The target is a type II toxin-antitoxin system RelE/ParE family toxin from Rhodobacterales.

Target sequence: MKLHLKPRARADLLAIRAWGEDTWGPQRSREFLEGLIEAIERLLEFPHLGRARPAFFPGLRSIRYRGYVIFYIPEADRIEVIAVLHERRNQAALDFASRVEES

Starting nanobody, numbered sequentially along the chain: QVQLVETGGGLVQPGGSLRLSCTASGFTDSIDFMTWYRQAPGKQRELVAVINLDDGRINYTDSVRGRFTISRDNTKNMVYLQMNSLKPEDTAVYYCNVGFNSSWGQGTQVTVSS

Folding the sequences together gives this model.
């Protein structure tokens, strides 16, 4: 089982790191991002740990980590991470289909 | 803030059974899953069982599969671990947790000894 971050999910993580550096400083931002990555990696062992989100996109699942929501699709051989959004963001406005189709 | 209370541990002979209970409170966010862990003396805390609170999907570590059963009571925000066919290697302090919460309760001691 392998982890694949879609391009905009990778951009989401970079934005979270940058925001954390401005807000908490570099050390705490790094620690937070490391914890977030570890939570995403737990999905390699338990692909169905999150809740189903079929109304947003078929096969989409989500799981919460400390104020953020990780959106992902479990595949037979990998976990596809589609988005990592702050929980207060309007998730229904996100174009999940566009993110899924990008390589 | 998150308060975790584990109960139901005790001393039992090999082949015996125990039922552990977990109550979680003090959280402000919805909880995606609940997990039982255990920690034997001198060892790292290890995952035992996990239940998805949305659809009830369950996973076990291999050493307990077929012997332990995780379940929940939706009306009481409680999670249980039924432990059957207990072995000396199951001796540990058992902890529950919610989602990726980083704080821990006191745990409950399970001792399997003849």

Every structure and outcome here is a computed prediction, plausible but not checked by measurement.

## Variant 1: R57S

R57S, in the binder's CDR2, ranks lower than the starting design. The arginine lies against the target's H48, though it also sits near the like-charged target R61. Serine removes that repulsion but hardly reaches the histidine, so the long side chain's contact seems to be worth more than its charge costs.

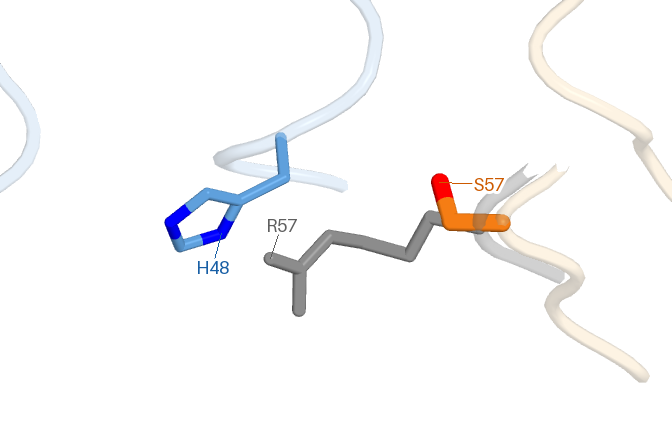
R57S beside target H48, with the old side chain in gray, the new one in orange and the target's residues in blue. In every panel, a dashed line is a polar contact in that particular model; only those that persist from model to model count as bonds in the text.

## Variant 2: S30G

S30G, in CDR1, is predicted to be harmless, with no real gain either. Serine only grazes the target's R64, and glycine does the same. The serine side chain apparently contributes little, and the starting design remains the current lead.

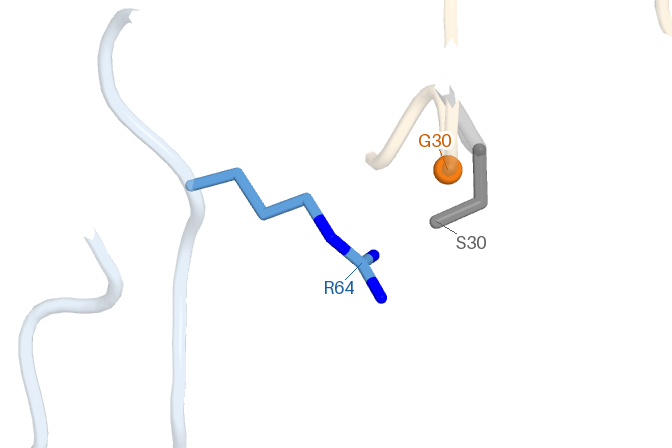
S30G next to target R64.

## Variant 3: S30Y

With S30Y, the modelled interface improves. Where serine made only a glancing contact, tyrosine rests against the target's R51 and R64 and hydrogen-bonds to target R53, while its backbone hydrogen-bonds to R64. Tyrosine plausibly suits this arginine-rich patch because it offers a flat ring and a polar tip without adding positive charge. This variant becomes the current lead.

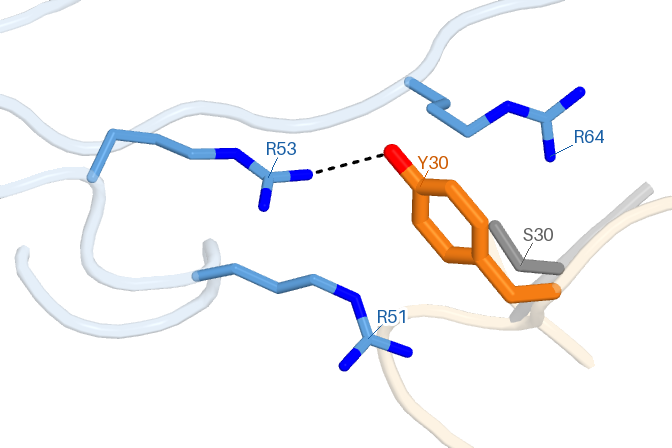
S30Y among target R51, R53 and R64.

## Variant 4: Y30R

Y30R lowers the predicted affinity. The tyrosine's packing and hydrogen bonds disappear, and the arginine puts a positive charge near the target's R51. A salt bridge that binder D32 makes with R51 in the current lead is lost too. Lost contact and repulsion probably both count, and we keep Y30.

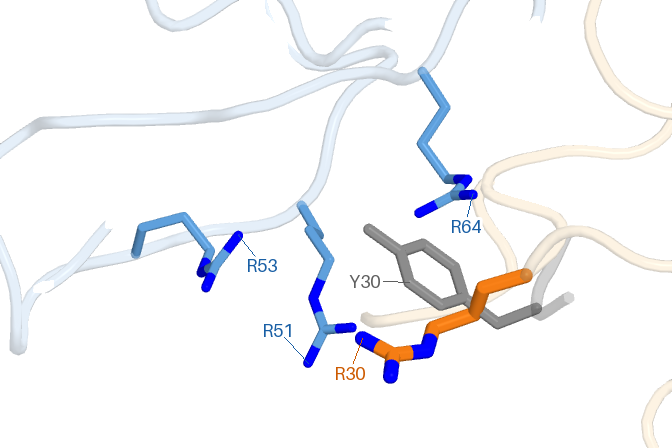
Y30R with target R51, R53 and R64.

## Variant 5: N52K

N52K, in CDR2, makes the design far less likely to bind, by the model. The asparagine hydrogen-bonds to the backbone of a target loop at H48, L49 and G50. With lysine, the model cannot place the binder reliably, so we have no new contacts to read. A long, flexible, positive side chain may be a poor partner for a loop that continues into target R51.

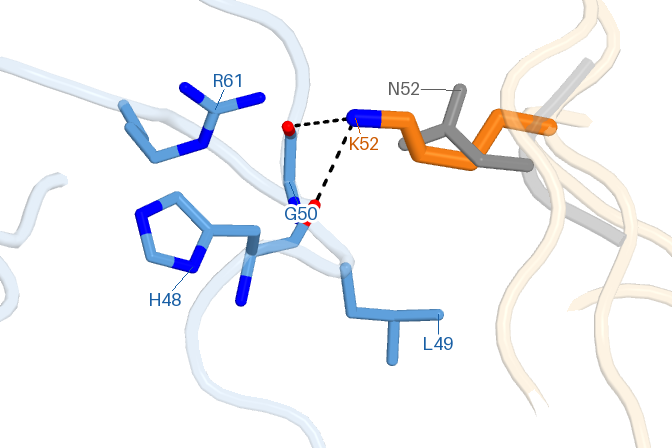
N52K beside target H48, L49, G50 and R61.

## Variant 6: F100L

Predicted affinity falls sharply with F100L, in CDR3. The phenylalanine nestles among the target's A39, R42, I63 and Y65, where a helix meets a strand. Leucine is also hydrophobic, yet it yields no dependable binding arrangement. That suggests the site needs the size or flat shape of the ring as well as its nonpolar character.

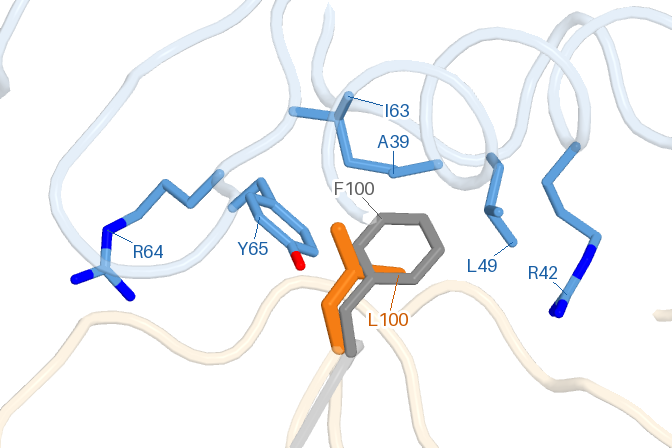
F100L laid onto the earlier design's pose, with target A39, R42, L49, I63, R64 and Y65.

## Variant 7: N52M

N52M ranks far below the current lead, and the binder's position becomes uncertain. Methionine cannot reproduce the asparagine's hydrogen bonds to the backbone of target H48, L49 and G50. Since it is uncharged, positive charge cannot be the only way to spoil this position, and losing a well-placed polar group may be what it shares with lysine.

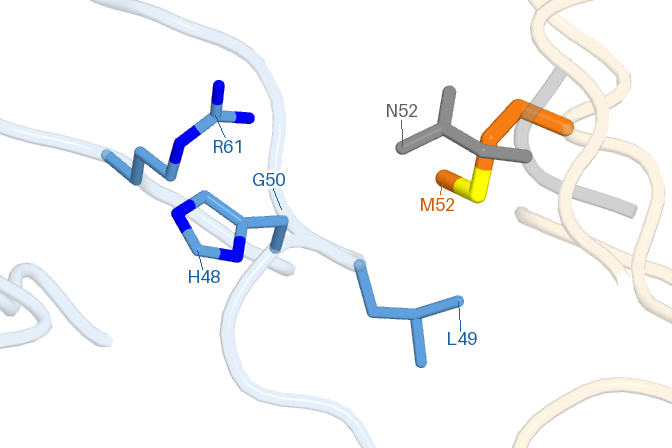
N52M near target H48, L49, G50 and R61.

## Variant 8: D54W

D54W, in CDR2, leaves the ranking essentially unchanged. Aspartate both touches the target's R51 and forms a salt bridge with it, whereas tryptophan keeps only the packing. Binder Y30 also loses its contact with R51 and its hydrogen bond to target R53, and binder D32 loses its salt bridge to R51. The contacts do not explain why these losses cost so little, though a broad ring against arginine may compensate. D54 stays.

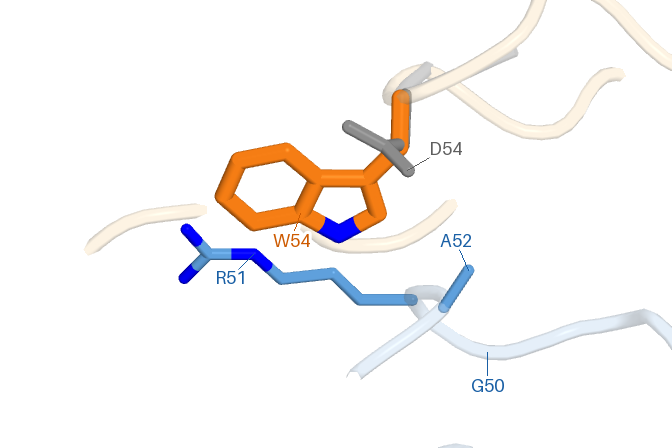
D54W alongside target G50, R51 and A52.

## Variant 9: D32L

D32L, in CDR1, is predicted to be very harmful. The aspartate pairs with the charge of target R51, lies against target I63 and hydrogen-bonds to the backbone of target R64. Leucine could offer only the packing, and the model finds no convincing complex. The previous variant tolerates losing this salt bridge, so the backbone hydrogen bond or the compact shape may matter more.

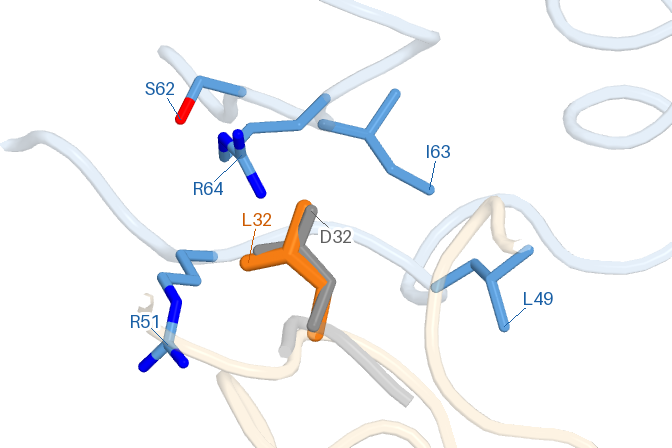
D32L superimposed on the earlier design's pose, with target L49, R51, S62, I63 and R64.

## Variant 10: R57S

R57S, now tested with Y30 in place, again ranks lower. As before, the arginine leans on the target's H48 and serine scarcely brushes it. The same result in a second background supports the idea that reach matters here, and the current lead keeps R57.

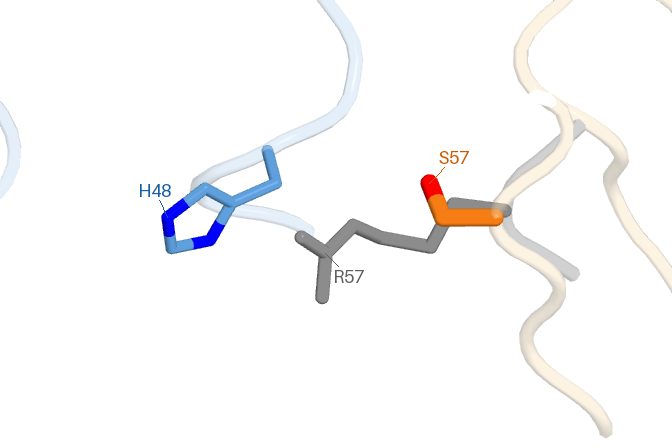
R57S next to target H48.

## Variant 11: N59D

The modelled interface deteriorates with N59D, in CDR2. Both asparagine and aspartate sit against the target's F46, so the contacts alone do not account for the drop. One possibility is that a negative charge is unwelcome beside that nonpolar ring and its acidic neighbor, target E45.

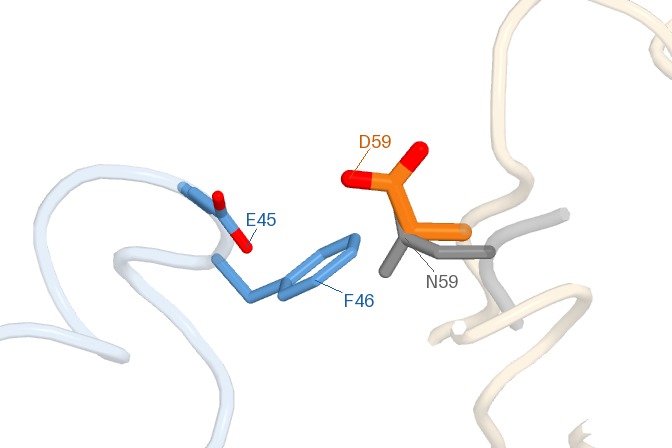
N59D with target E45 and F46.

## Variant 12: F100Y

F100Y ranks much lower than the current lead. Tyrosine keeps the contacts with target A39, I63 and Y65 but loses the one with R42. It gains a hydrogen bond to the backbone of A39, and its own backbone bonds to target R66. Those changes do not clearly explain so large a drop. The hydroxyl may shift the ring in a snug site, at a cost the new hydrogen bonds cannot repay.

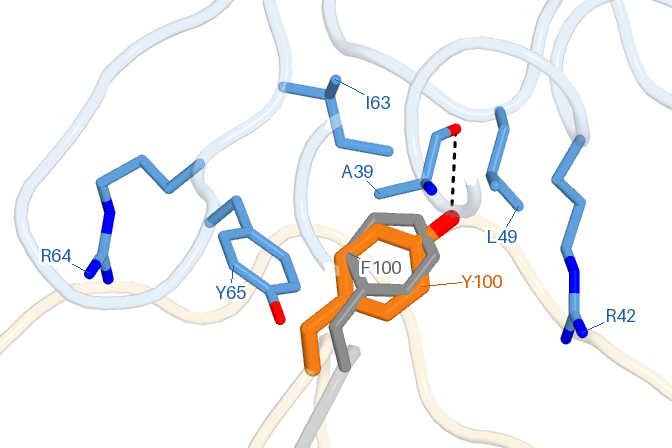
F100Y among target A39, R42, L49, I63, R64 and Y65.

## Variant 13: F100V

By the model, F100V is much less likely to bind, and no trustworthy pose emerges. Valine is short and branched, and probably cannot span the space that phenylalanine fills between target A39, R42, I63 and Y65. Together with leucine and tyrosine, it points to a site that is particular about shape.

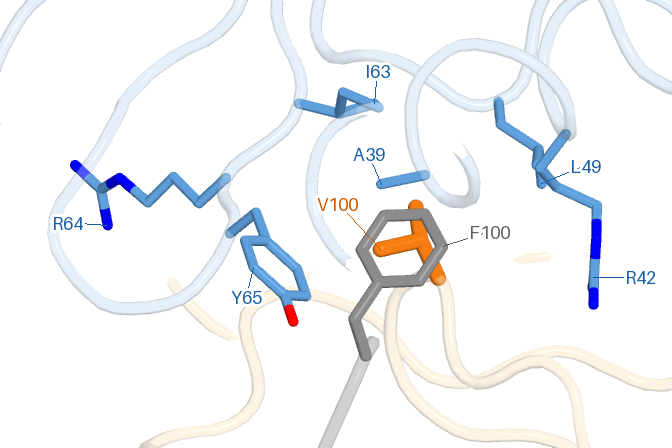
F100V with target A39, R42, L49, I63, R64 and Y65.

## Variant 14: N52Y

Predicted affinity rises with N52Y. Asparagine bonds to the backbone of target H48, L49 and G50; tyrosine moves that grip along to L49, G50 and R51, and also lies against R51. It appears to preserve the neutral hydrogen bonding that lysine and methionine cannot, while adding a ring.

The whole binder shifts as well. Binder D32 gains contact with target R64 and a hydrogen bond to the backbone of target R66, and framework Y37 meets target F46. Binder D29 gives up its packing and salt bridge with R64, but also leaves the like-charged target E87. The gain may owe something to this rearrangement, and the variant, carrying Y30 and Y52, becomes the current lead.

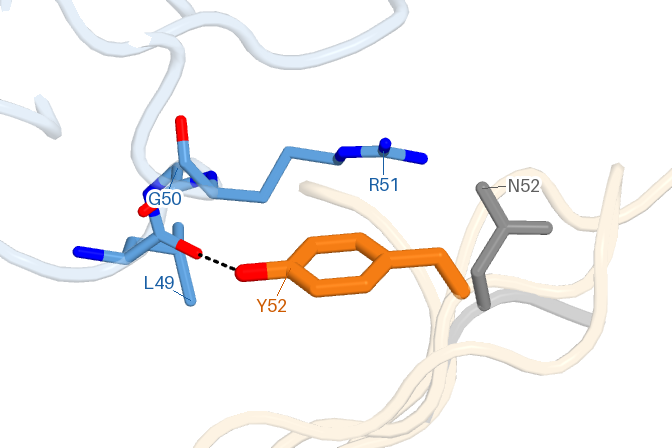
N52Y with target L49, G50 and R51, the old binder laid onto the new pose.

## Variant 15: F100R

F100R is predicted to do severe harm. In the shifted pose, the phenylalanine touches target L43 and L49 as well as A39, R42, I63 and Y65, and its backbone hydrogen-bonds to R42. With arginine, the model no longer settles on a credible complex. A flexible, positive side chain presumably fits badly in a largely nonpolar site bordered by a target arginine.

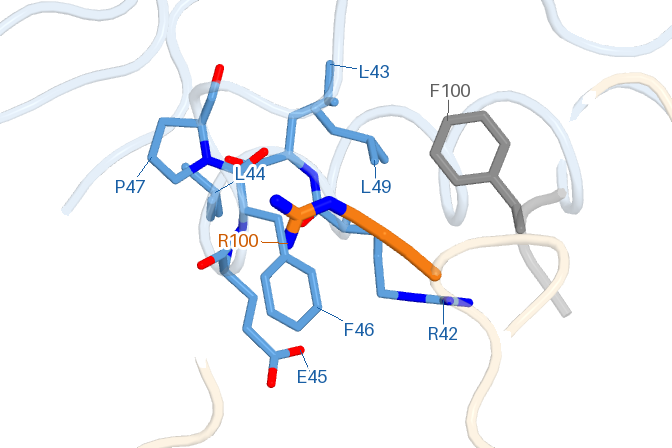
F100R laid onto the earlier design's pose, with target R42, L43, L44, E45, F46, P47 and L49.

## Variant 16: Y52L

With Y52L, the modelled interface deteriorates drastically, leaving the binder without a reliable placement. Leucine has neither a hydroxyl to bond with the backbone of target L49, G50 and R51 nor a ring to lay against R51. Across the residues tried here, the common requirement seems to be an uncharged group that can hydrogen-bond to this loop.

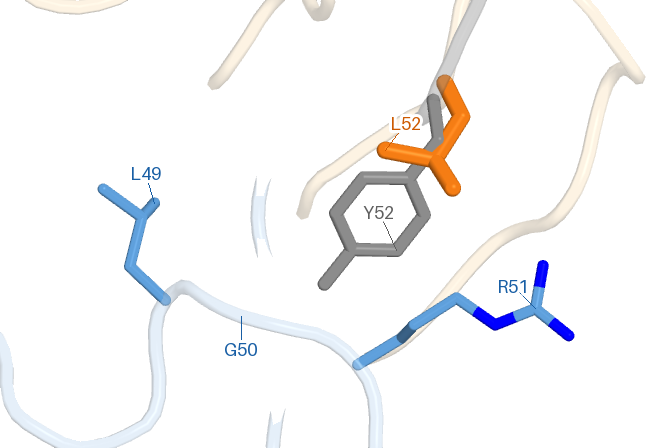
Y52L superimposed on the earlier design's pose, with target L49, G50 and R51.

## Variant 17: D54Q

D54Q ranks lower than the current lead. Since the pose shifted, the aspartate has been packing and forming a salt bridge with target R64 rather than R51. Glutamine keeps the packing but trades the salt bridge for a hydrogen bond, and binder F100 loses touch with target L43. Charge may help in this pose, although tryptophan was tolerated in the earlier one.

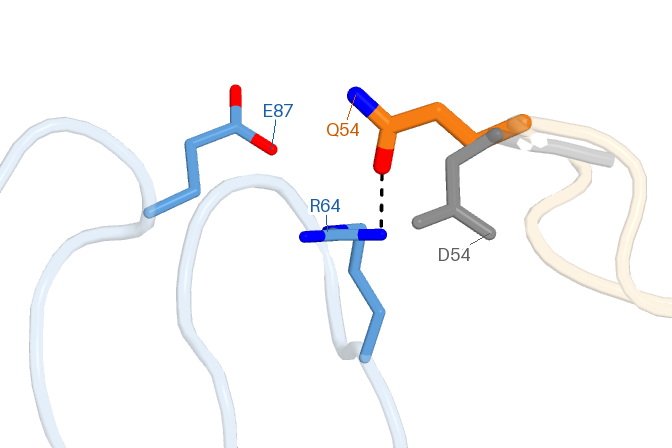
D54Q near target R64 and E87.

## What the predictions favor

The best design overall is S30Y/N52Y, which ranks higher than the start and has a confidently modelled interface.

Final sequence: QVQLVETGGGLVQPGGSLRLSCTASGFTDYIDFMTWYRQAPGKQRELVAVIYLDDGRINYTDSVRGRFTISRDNTKNMVYLQMNSLKPEDTAVYYCNVGFNSSWGQGTQVTVSS

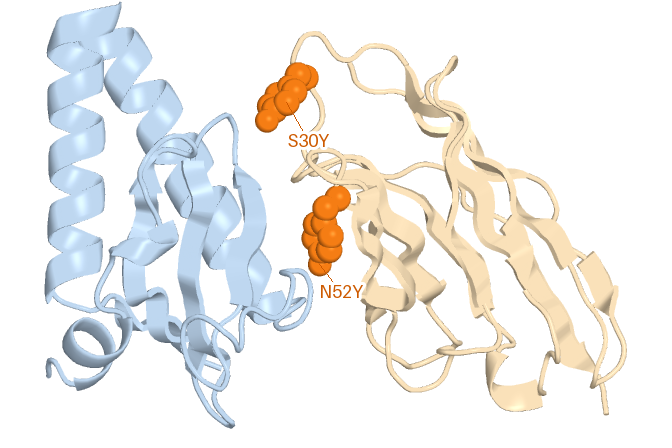
The final complex, with the target in pale blue, the binder in pale orange and the side chains that differ from the start as orange spheres.

The predictions favor phenylalanine at binder position 100, filling the site formed by target A39, R42, L43, L49, I63 and Y65. At position 52 they favor a neutral hydrogen-bonding side chain against the backbone of the target loop around G50, with tyrosine ahead of asparagine. At 32 they prefer aspartate to leucine, probably for its bond to the target backbone.

Around these anchors, binder D29, D54 and D55 pair with target R66, R64 and R51, respectively, while binder F33, Y37 and L47 cover the target's nonpolar F46, L49 and I63. Of these, only D54 is tested. Tyrosine at 30, a long arginine at 57 and neutral asparagine at 59 are all preferred in the earlier pose, but none is retested after the shift, and Y30 is no longer among the final contacts.

The model argues against smaller, hydroxyl-bearing or positively charged replacements at 100, nonpolar chains at 32 and 52, new positive charge at 30 or 52, and negative charge at 59. Above all, it favors a closely fitting ring in the target's nonpolar site and polar groups that meet its exposed backbone.